The target was the Cys-tRNA(Pro)/Cys-tRNA(Cys) deacylase from Micrococcaceae: MSTAARTASPALQLLLETGIWHRVYTYDHKVSDQGFGYEAAEKLQIAPERIYKTLLVESSERELANAVVAVADMLNLKRLAAALGTKRVEMANPNVAQQKTGYVLGGISPLGQKTQLPIVVDASVEPHDTIWISGGRRGLSIEIRADDFLRITSATVADISR

The starting design was an 85-residue helical minibinder: SEFRKERKKLKSQLVKAVQNDDEDKAREVLKKIKKLFKENRNDEYLIRLIEKALNEKDSKKLKKLAEEVIAYLIERYDKVEEEDD

This is the structural model for those sequences.
Amino acid sequence: MSTAARTASPALQLLLETGIWHRVYTYDHKVSDQGFGYEAAEKLQIAPERIYKTLLVESSERELANAVVAVADMLNLKRLAAALGTKRVEMANPNVAQQKTGYVLGGISPLGQKTQLPIVVDASVEPHDTIWISGGRRGLSIEIRADDFLRITSATVADISR
Amino acid sequence: SEFRKERKKLKSQLVKAVQNDDEDKAREVLKKIKKLFKENRNDEYLIRLIEKALNEKDSKKLKKLAEEVIAYLIERYDKVEEEDD
């Protein structure tokens, strides 16, 4: 109980308030070459195809959006722009992304963000029963049912990887 | 591309310097990363972050800033398919 309170985040608070099934995973984050998602995959022994990273982009109209893609894959900005109906997108300024979401780079959760922003989830999510996402800080991951994730985020599903 | 290869090489060197608590090596590599990006990309955020790290005198704060440089390189450049290749 006190351990759960110490791991609280806006994402976890949202899941607790809505009663959505989830599991919380933690690990000791350390700097490495692999990046945050592959570290999680290794330390939690989860396939990198089942772990989803959340990246903030900015459209040519200066609007922010979330792109959610498997750690195993790379975000394709051209396909994301098409899915958003905009001419082009670029990675968001990290200061703006952190201010708008309330999270830090490398630990951004698509859940419980400070500002409500569009979310596009890569189509690779569809065959999965559960997926892992950031819990809102480095070293904190949440397992959630994919259908619950899509429902609570009202995400657009599109082919935005590779 | 030559930029991508050099970026990844320098990132790996910075990771090793941070892991080894080698402050002098970390500063050396940060300077090289700054030069690479000034010559090849207009990434003002990264350049300012590196300059902040290079101006930092406290070893613990320098280490944290170097870790943020690494995180940024991974998240901005290693996980996103680049448009101009």
């Amino acid at each position: 109980m006190s351990t759960a309170a110490r791991t609280a985040s806006p994402a976890l608070q949202l899941l607790l308030e809505t009663g959505i099934w989830h599991r919380v995973y933690t690990y000791d984050h350390k700097v490495s070459d692999q990046g945050f998602g592959y570290e999680a995959a290794e330390k939690l022994q989860i396939a990198p195809e089942r772990i989803y990273k959340t990246l903030l982009v900015e459209s040519s109209e200066r609007e922010l959006a979330n792109a959610v893609v498997a750690v195993a894959d790379m975000l394709n900005l051209k396909r994301l722009a098409a899915a958003l109906g905009t001419k082009r997108v670029e990675m968001a300024n990290p200061n703006v992304a952190q201010q708008k979401t309330g999270y830090v780079l490398g630990g951004i959760s698509p859940l419980g963000q400070k500002t409500q922003l569009p979310i596009v989830v890569d189509a690779s999510v569809e065959p999965h029963d559960t997926i892992w996402i950031s819990g809102g800080r480095r070293g904190l991951s949440i397992e959630i049912r994919a259908d619950d994730f899509l429902r609570i985020t009202s995400a657009t599903v599109a082919d935005i990887s590779r | 591309s030559e930029f991508r290869k050099e970026r990844k090489k320098l990132k790996s060197q910075l990771v090793k310097a941070v892991q080894n608590d080698d402050e002098d090596k970390a500063r050396e590599v940060l300077k090289k990363i700054k030069k690479l990006f000034k010559e090849n990309r207009n990434d003002e955020y990264l350049i300012r972050l590196i300059e902040k790290a290079l101006n930092e005198k406290d070893s613990k704060k320098l280490k944290k800033l170097a870790e943020e440089v690494i995180a940024y390189l991974i998240e901005r450049y290693d996980k996103v398919e680049e448009e101009d290749d």

The binder's first helix lay against the target loop from V31 to F36. Its fourth helix ran past that loop, R138, L105 and P94 toward strand residues K53 and M91, and its tail followed target residues L75 to L77. All structures and binding effects described here were computed, not measured.

The first design combined E67→W, I70→Y and E83→D. In the fourth helix, E67 and I70 both rested on target V31, while E83 in the tail grazed target L77. This variant was predicted to bind more weakly than the start. Both new rings reached target D33, which lost its bonds to binder K11 and S12, and D83 made no lasting contact. The rings may have crowded out those polar partners.

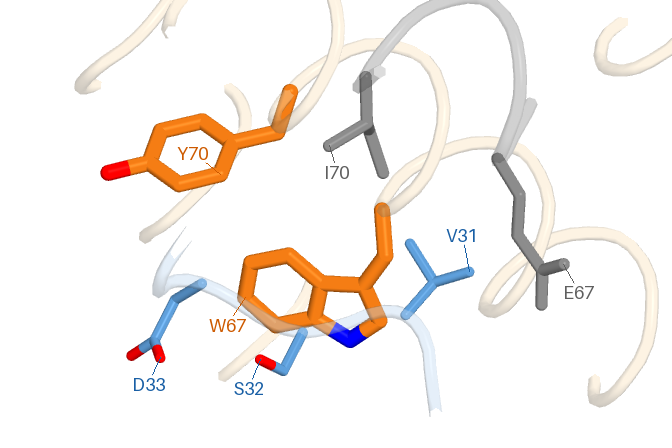
E67→W and I70→Y beside target V31, S32 and D33, with old side chains gray, new ones orange and target residues blue. Throughout, dashed lines are the polar contacts of just the one model drawn; the discussion ignores those that don't recur across predictions.

Y72→W changed a fourth-helix ring that lay against target P94 and L105. The modelled interface became neither stronger nor weaker, and the edit was dropped. Tryptophan kept P94 but not L105, so extra ring area apparently offered nothing here.

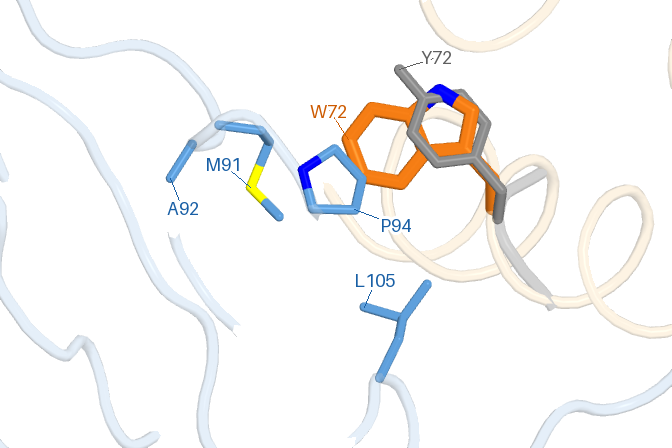
Y72→W near target P94 and L105.

K79→Q altered the end of the fourth helix, where lysine touched target K53 and made a backbone hydrogen bond with target L75. Its predicted binding outperformed the start, making it the best design so far. Glutamine kept the backbone bond, hydrogen-bonded to K53 and reached target L55. Replacing a positive charge beside K53 with a hydrogen-bond acceptor probably turned repulsion into attraction.

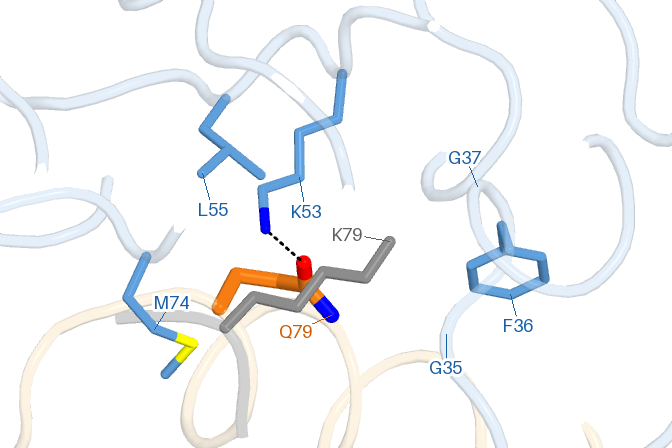
K79→Q near target K53 and L55.

D78→P replaced a neighbouring aspartate that only brushed target M74. On this prediction, the edit made binding weaker than in the best design so far. Proline met target M91, but binder Q79 lost its hydrogen bond to K53 and its contact with L55. Proline lacks a backbone NH and may have distorted the helix end.

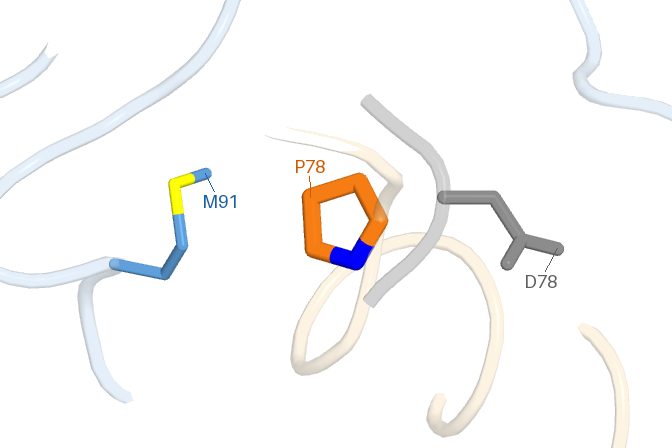
D78→P near target M91.

The next design paired Q19→L with D78→W. In the first helix, Q19 hydrogen-bonded to the backbone of target V31, while D78 skimmed target M74. The pair was expected to weaken the complex greatly. Leucine still touched V31 but could not hydrogen-bond, and tryptophan lay against target G35 and Y38. Either the missing bond or the added bulk could have been responsible.

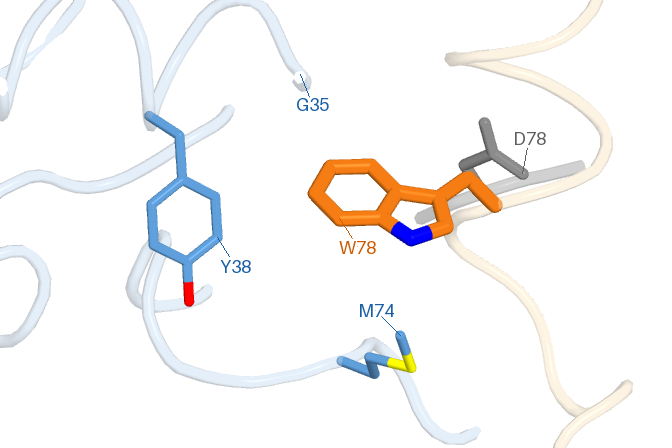
D78→W near target G35, Y38 and M74.

R76→Y, Q79→D and E82→D came together. R76 in the fourth helix leaned on target M91, Q79 engaged target K53, L55 and L75, and E82 in the tail had no regular partner. This variant was a stronger predicted binder and became the best design so far. Tyrosine covered target M91, A92, P94 and L105 and hydrogen-bonded to the A92 backbone. D79 formed a salt bridge with K53, D82 stayed free, and binder E75 gained target L55 and a hydrogen bond to the G106 backbone. A ring on a nonpolar patch and an acid beside a lysine were both plausible contributors.

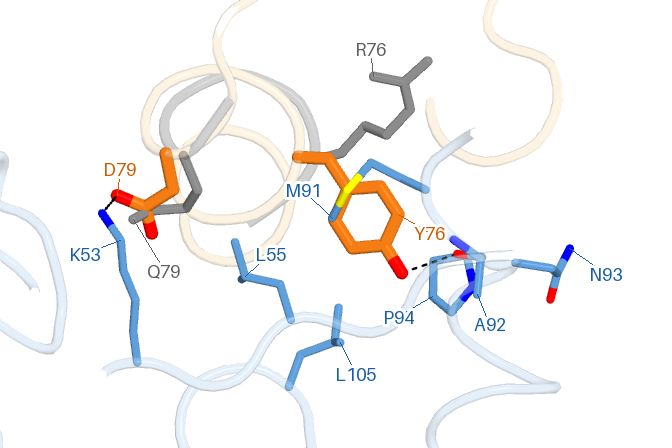
R76→Y and Q79→D among target K53, M91, A92, P94 and L105.

E81→V changed a tail residue that had a salt bridge with target R162 and a backbone hydrogen bond with target L75. The computed interface was about as strong as before, and the edit was not kept. Valine gave up R162 but touched target M74 and N76 and added backbone bonding with L77, perhaps an even trade.

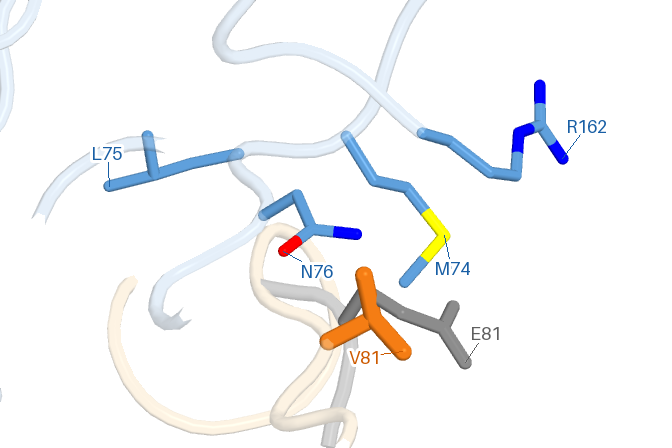
E81→V near target M74, L75, N76 and R162.

K11→P was tried with D78→E. From the first helix, K11 held target D33 through a salt bridge and a hydrogen bond to its backbone, whereas D78 was at the edge of target M74. Predicted binding underperformed the best design so far. P11 had no consistent contact, and E78 still only brushed M74. Losing the hold on D33 and placing proline within a helix seemed the likelier causes.

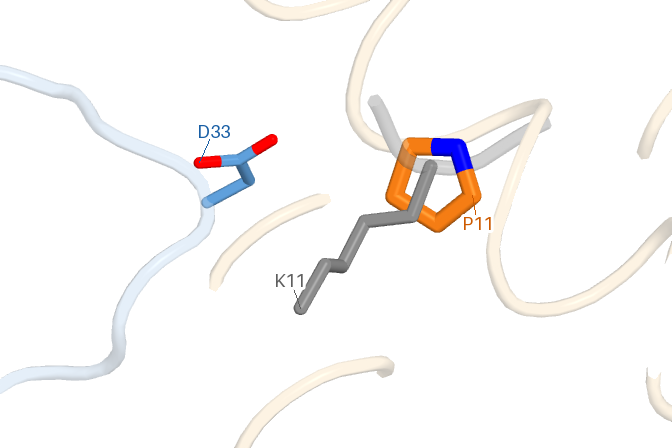
K11→P near target D33.

D79→F, V80→G and E81→V altered the junction of helix and tail. D79 paired with target K53, V80 nestled against target L77 and M91, and E81 paired with target R162. On this prediction, the edits made binding weaker. F79 touched target G35 and reached K53 only through its own backbone, G80 made glancing contacts, and V81 took over L77 and M91. Since E81→V alone had been neutral, the lost K53 salt bridge or the flexible glycine probably mattered more.

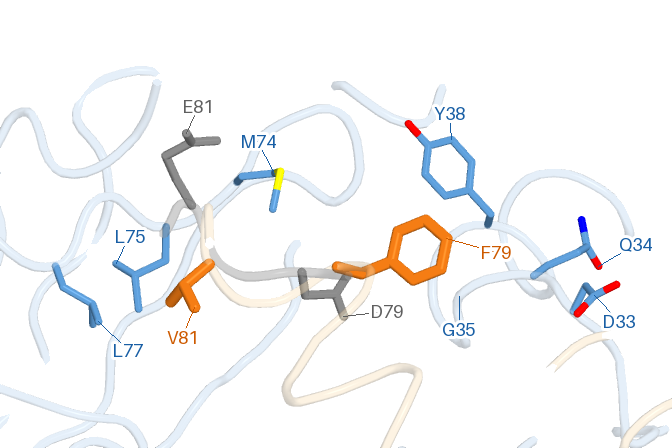
D79→F and E81→V near target G35, L75 and L77.

Another design combined V15→H, Y72→Q and I74→R. V15 in the first helix sat against target S32 and D33, Y72 against target P94, and I74 in the fourth helix against target G35 and F36. These edits were expected to weaken the complex substantially. H15 kept only D33, Q72 kept P94, and R74 hydrogen-bonded to the backbone of target Q34. Binder K11, S12 and Q19 all lost hydrogen bonds to the target loop, suggesting that larger side chains had disturbed its fit against the first helix.

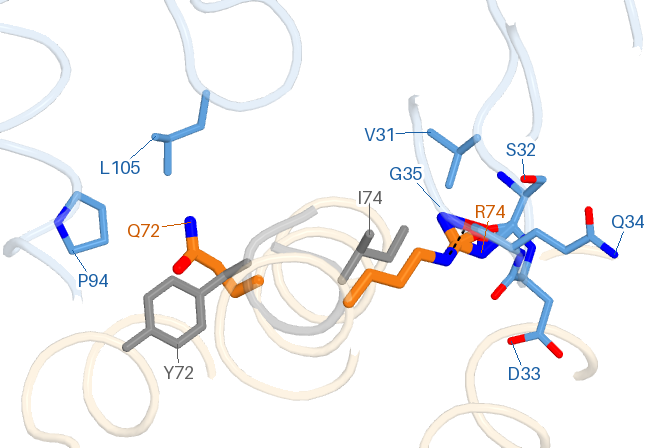
Y72→Q and I74→R near target Q34, G35 and P94.

A71→V and I74→K followed. A71 in the fourth helix touched target F36, and I74 touched target G35 and F36. This variant was predicted to bind more strongly and became the best design so far. Valine reached F36, L105 and R138 of the target, plausibly filling space that alanine had left. K74 lay along target Q34 and G35, though close to the like charge of K53, and binder K11 lost its salt bridge. The valine was easier to rationalize, but neither edit was tested alone.

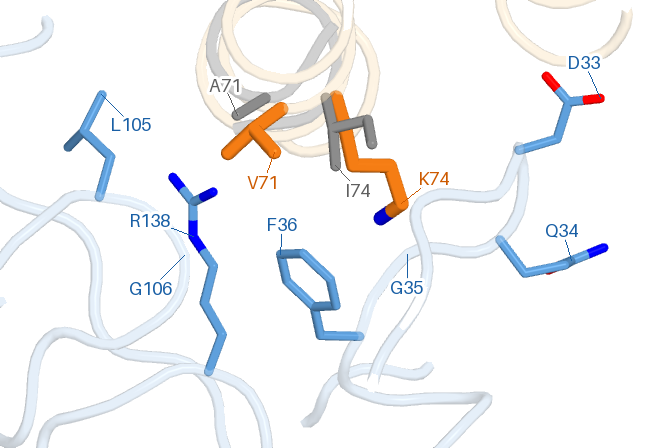
A71→V and I74→K among target Q34, G35, F36, L105 and R138.

Y72→V and D82→S replaced a ring on target P94 and a tail residue without a stable partner. The modelled interface became neither stronger nor weaker, so neither edit was carried forward. V72 only grazed target L105, and S82 target L77. As with the earlier tryptophan, position 72 appeared to contribute little.

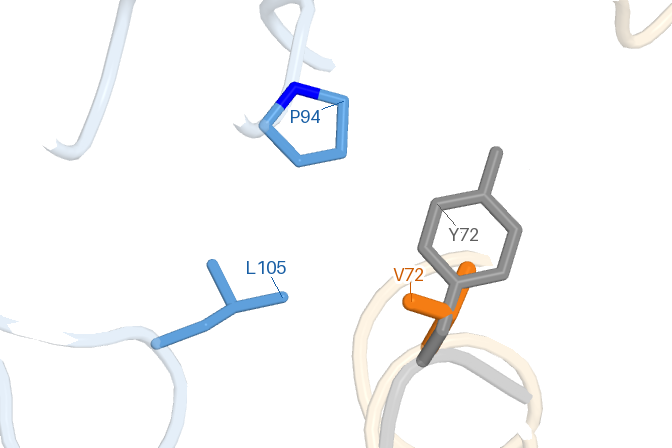
Y72→V near target P94 and L105.

The next design made K74→S, D79→Q and D82→E. K74 lay along target Q34 and G35, D79 paired with target K53, and D82 was free. Its computed binding fell short of the best design so far. Serine scarcely reached the loop, Q79 exchanged the salt bridge for a hydrogen bond, and E82 remained free. Binder E75 also shifted its hydrogen bond from target G106 to F36. Reduced loop coverage or the lost charge pair could explain the decline.

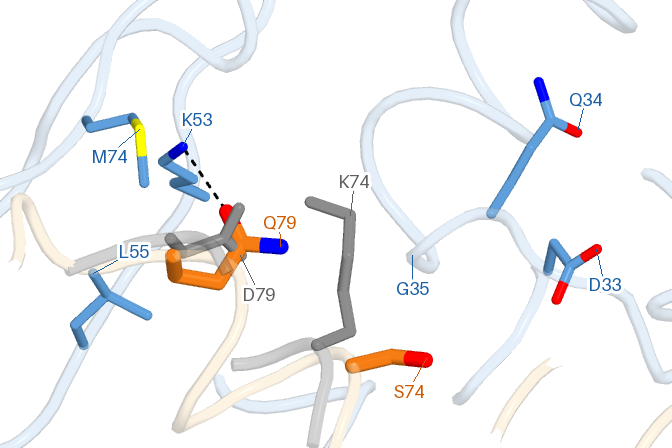
K74→S and D79→Q near target Q34, G35, K53 and L55.

Y45→I, E68→Y and Y76→H were then combined. Y45 in the third helix touched target P94, E68 in the fourth formed a salt bridge with target R138, and Y76 spanned the target patch from M91 to L105. The prediction was for weaker binding. I45 touched target N93 and P94, and Y68 traded R138 for hydrogen bonds to target N95 and Q98. H76 kept M91 and the A92 hydrogen bond but left P94 and L105. The new contacts apparently did not repay the lost salt bridge and ring coverage.

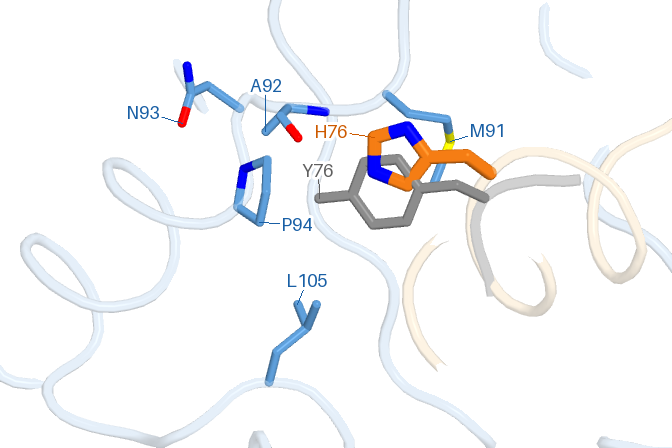
Y76→H near target M91, A92, P94 and L105.

S12→R and V71→S changed a first-helix serine hydrogen-bonded to target D33 and the valine between target F36, L105 and R138. The pair was expected to weaken the complex. R12 touched D33 without bonding to it. S71 kept F36 and hydrogen-bonded to R138 but lost L105, while binder E68 lost its salt bridge. A small polar residue may have suited this partly nonpolar space poorly.

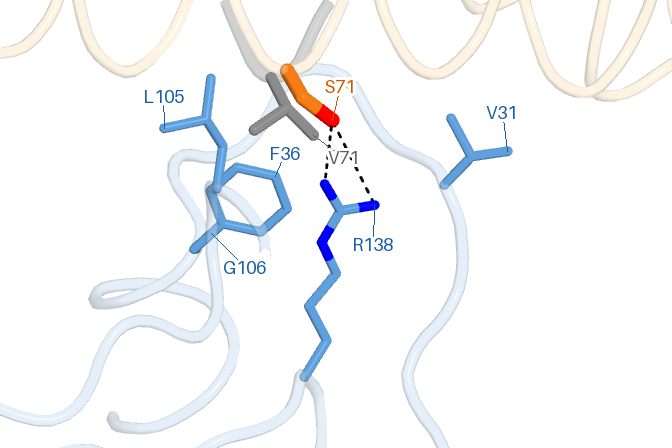
V71→S near target F36, L105 and R138.

K74→L and Y76→R replaced the lysine along target Q34 and G35 and the tyrosine over target M91, A92, P94 and L105. This variant was a far weaker predicted binder than the best design so far. Leucine touched only G35, and arginine only M91. Uncovering the nonpolar patch and losing the A92 hydrogen bond probably hurt, though the leucine may have contributed.

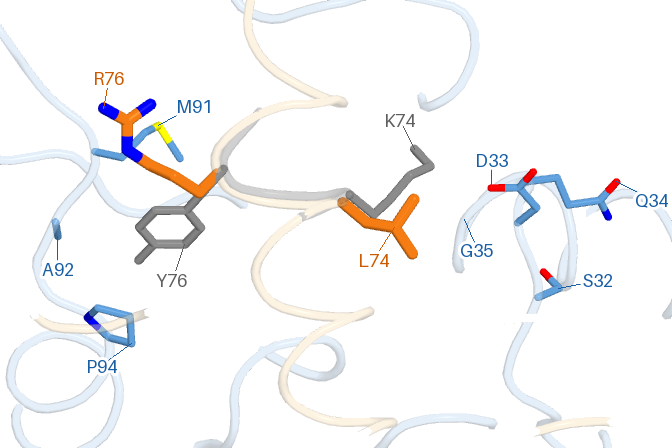
K74→L and Y76→R near target Q34, G35, M91 and P94.

E75→D and Y76→F each trimmed a fourth-helix side chain. E75 touched target L55 and hydrogen-bonded to the G106 backbone, while Y76 covered its patch and hydrogen-bonded to the target A92 backbone. The modelled interface became weaker. D75 kept L55 and F76 kept the whole patch, but both hydrogen bonds disappeared, suggesting that the glutamate's reach, the tyrosine's hydroxyl or both mattered.

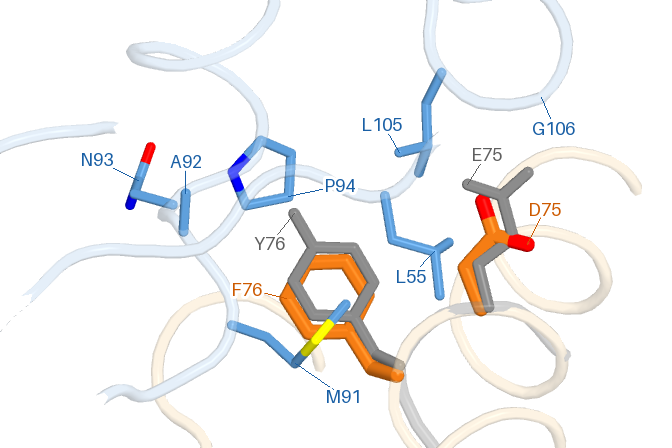
E75→D and Y76→F near target L55, A92, P94 and G106.

The best design overall carried A71→V, I74→K, R76→Y, K79→D (by way of glutamine) and E82→D. It was predicted to bind far better than the start, with a confidently modelled interface.

Its sequence was: SEFRKERKKLKSQLVKAVQNDDEDKAREVLKKIKKLFKENRNDEYLIRLIEKALNEKDSKKLKKLAEEVIVYLKEYYDDVEDEDD

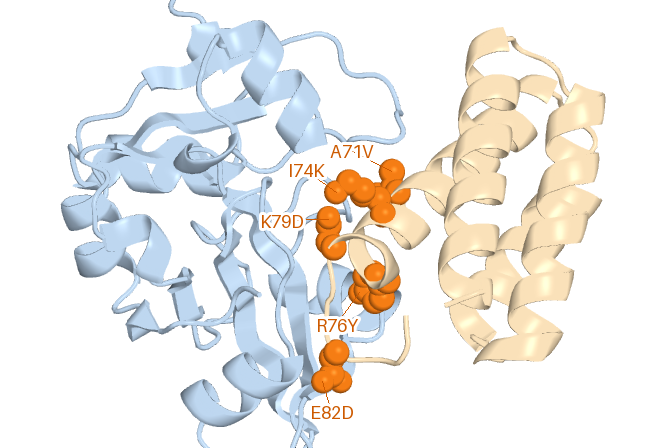
The final complex, with the target pale blue, the binder pale orange and side chains that differ from the start as orange spheres.

Against this target, the predictions favored a fourth helix with tyrosine at 76 to cover target M91, P94 and L105 and bond to A92, and an acid or neutral acceptor at 79 to face target K53. They also favored valine at 71 against target F36 and L105, glutamate at 75 reaching target G106, and glutamate at 68 beside target R138. Binder K11, S12, V15 and Q19 held the target's V31 to D33 loop, and V80 covered target L77 and M91. Most of these preferences were inferred from combined edits, and the role of lysine at 74 remained uncertain. Positions 72, 81 and 82 tolerated some change. The predictions argued against lysine at 79, proline in the contacting helices, bulky additions around target D33, and giving up hydrogen bonds to the target backbone.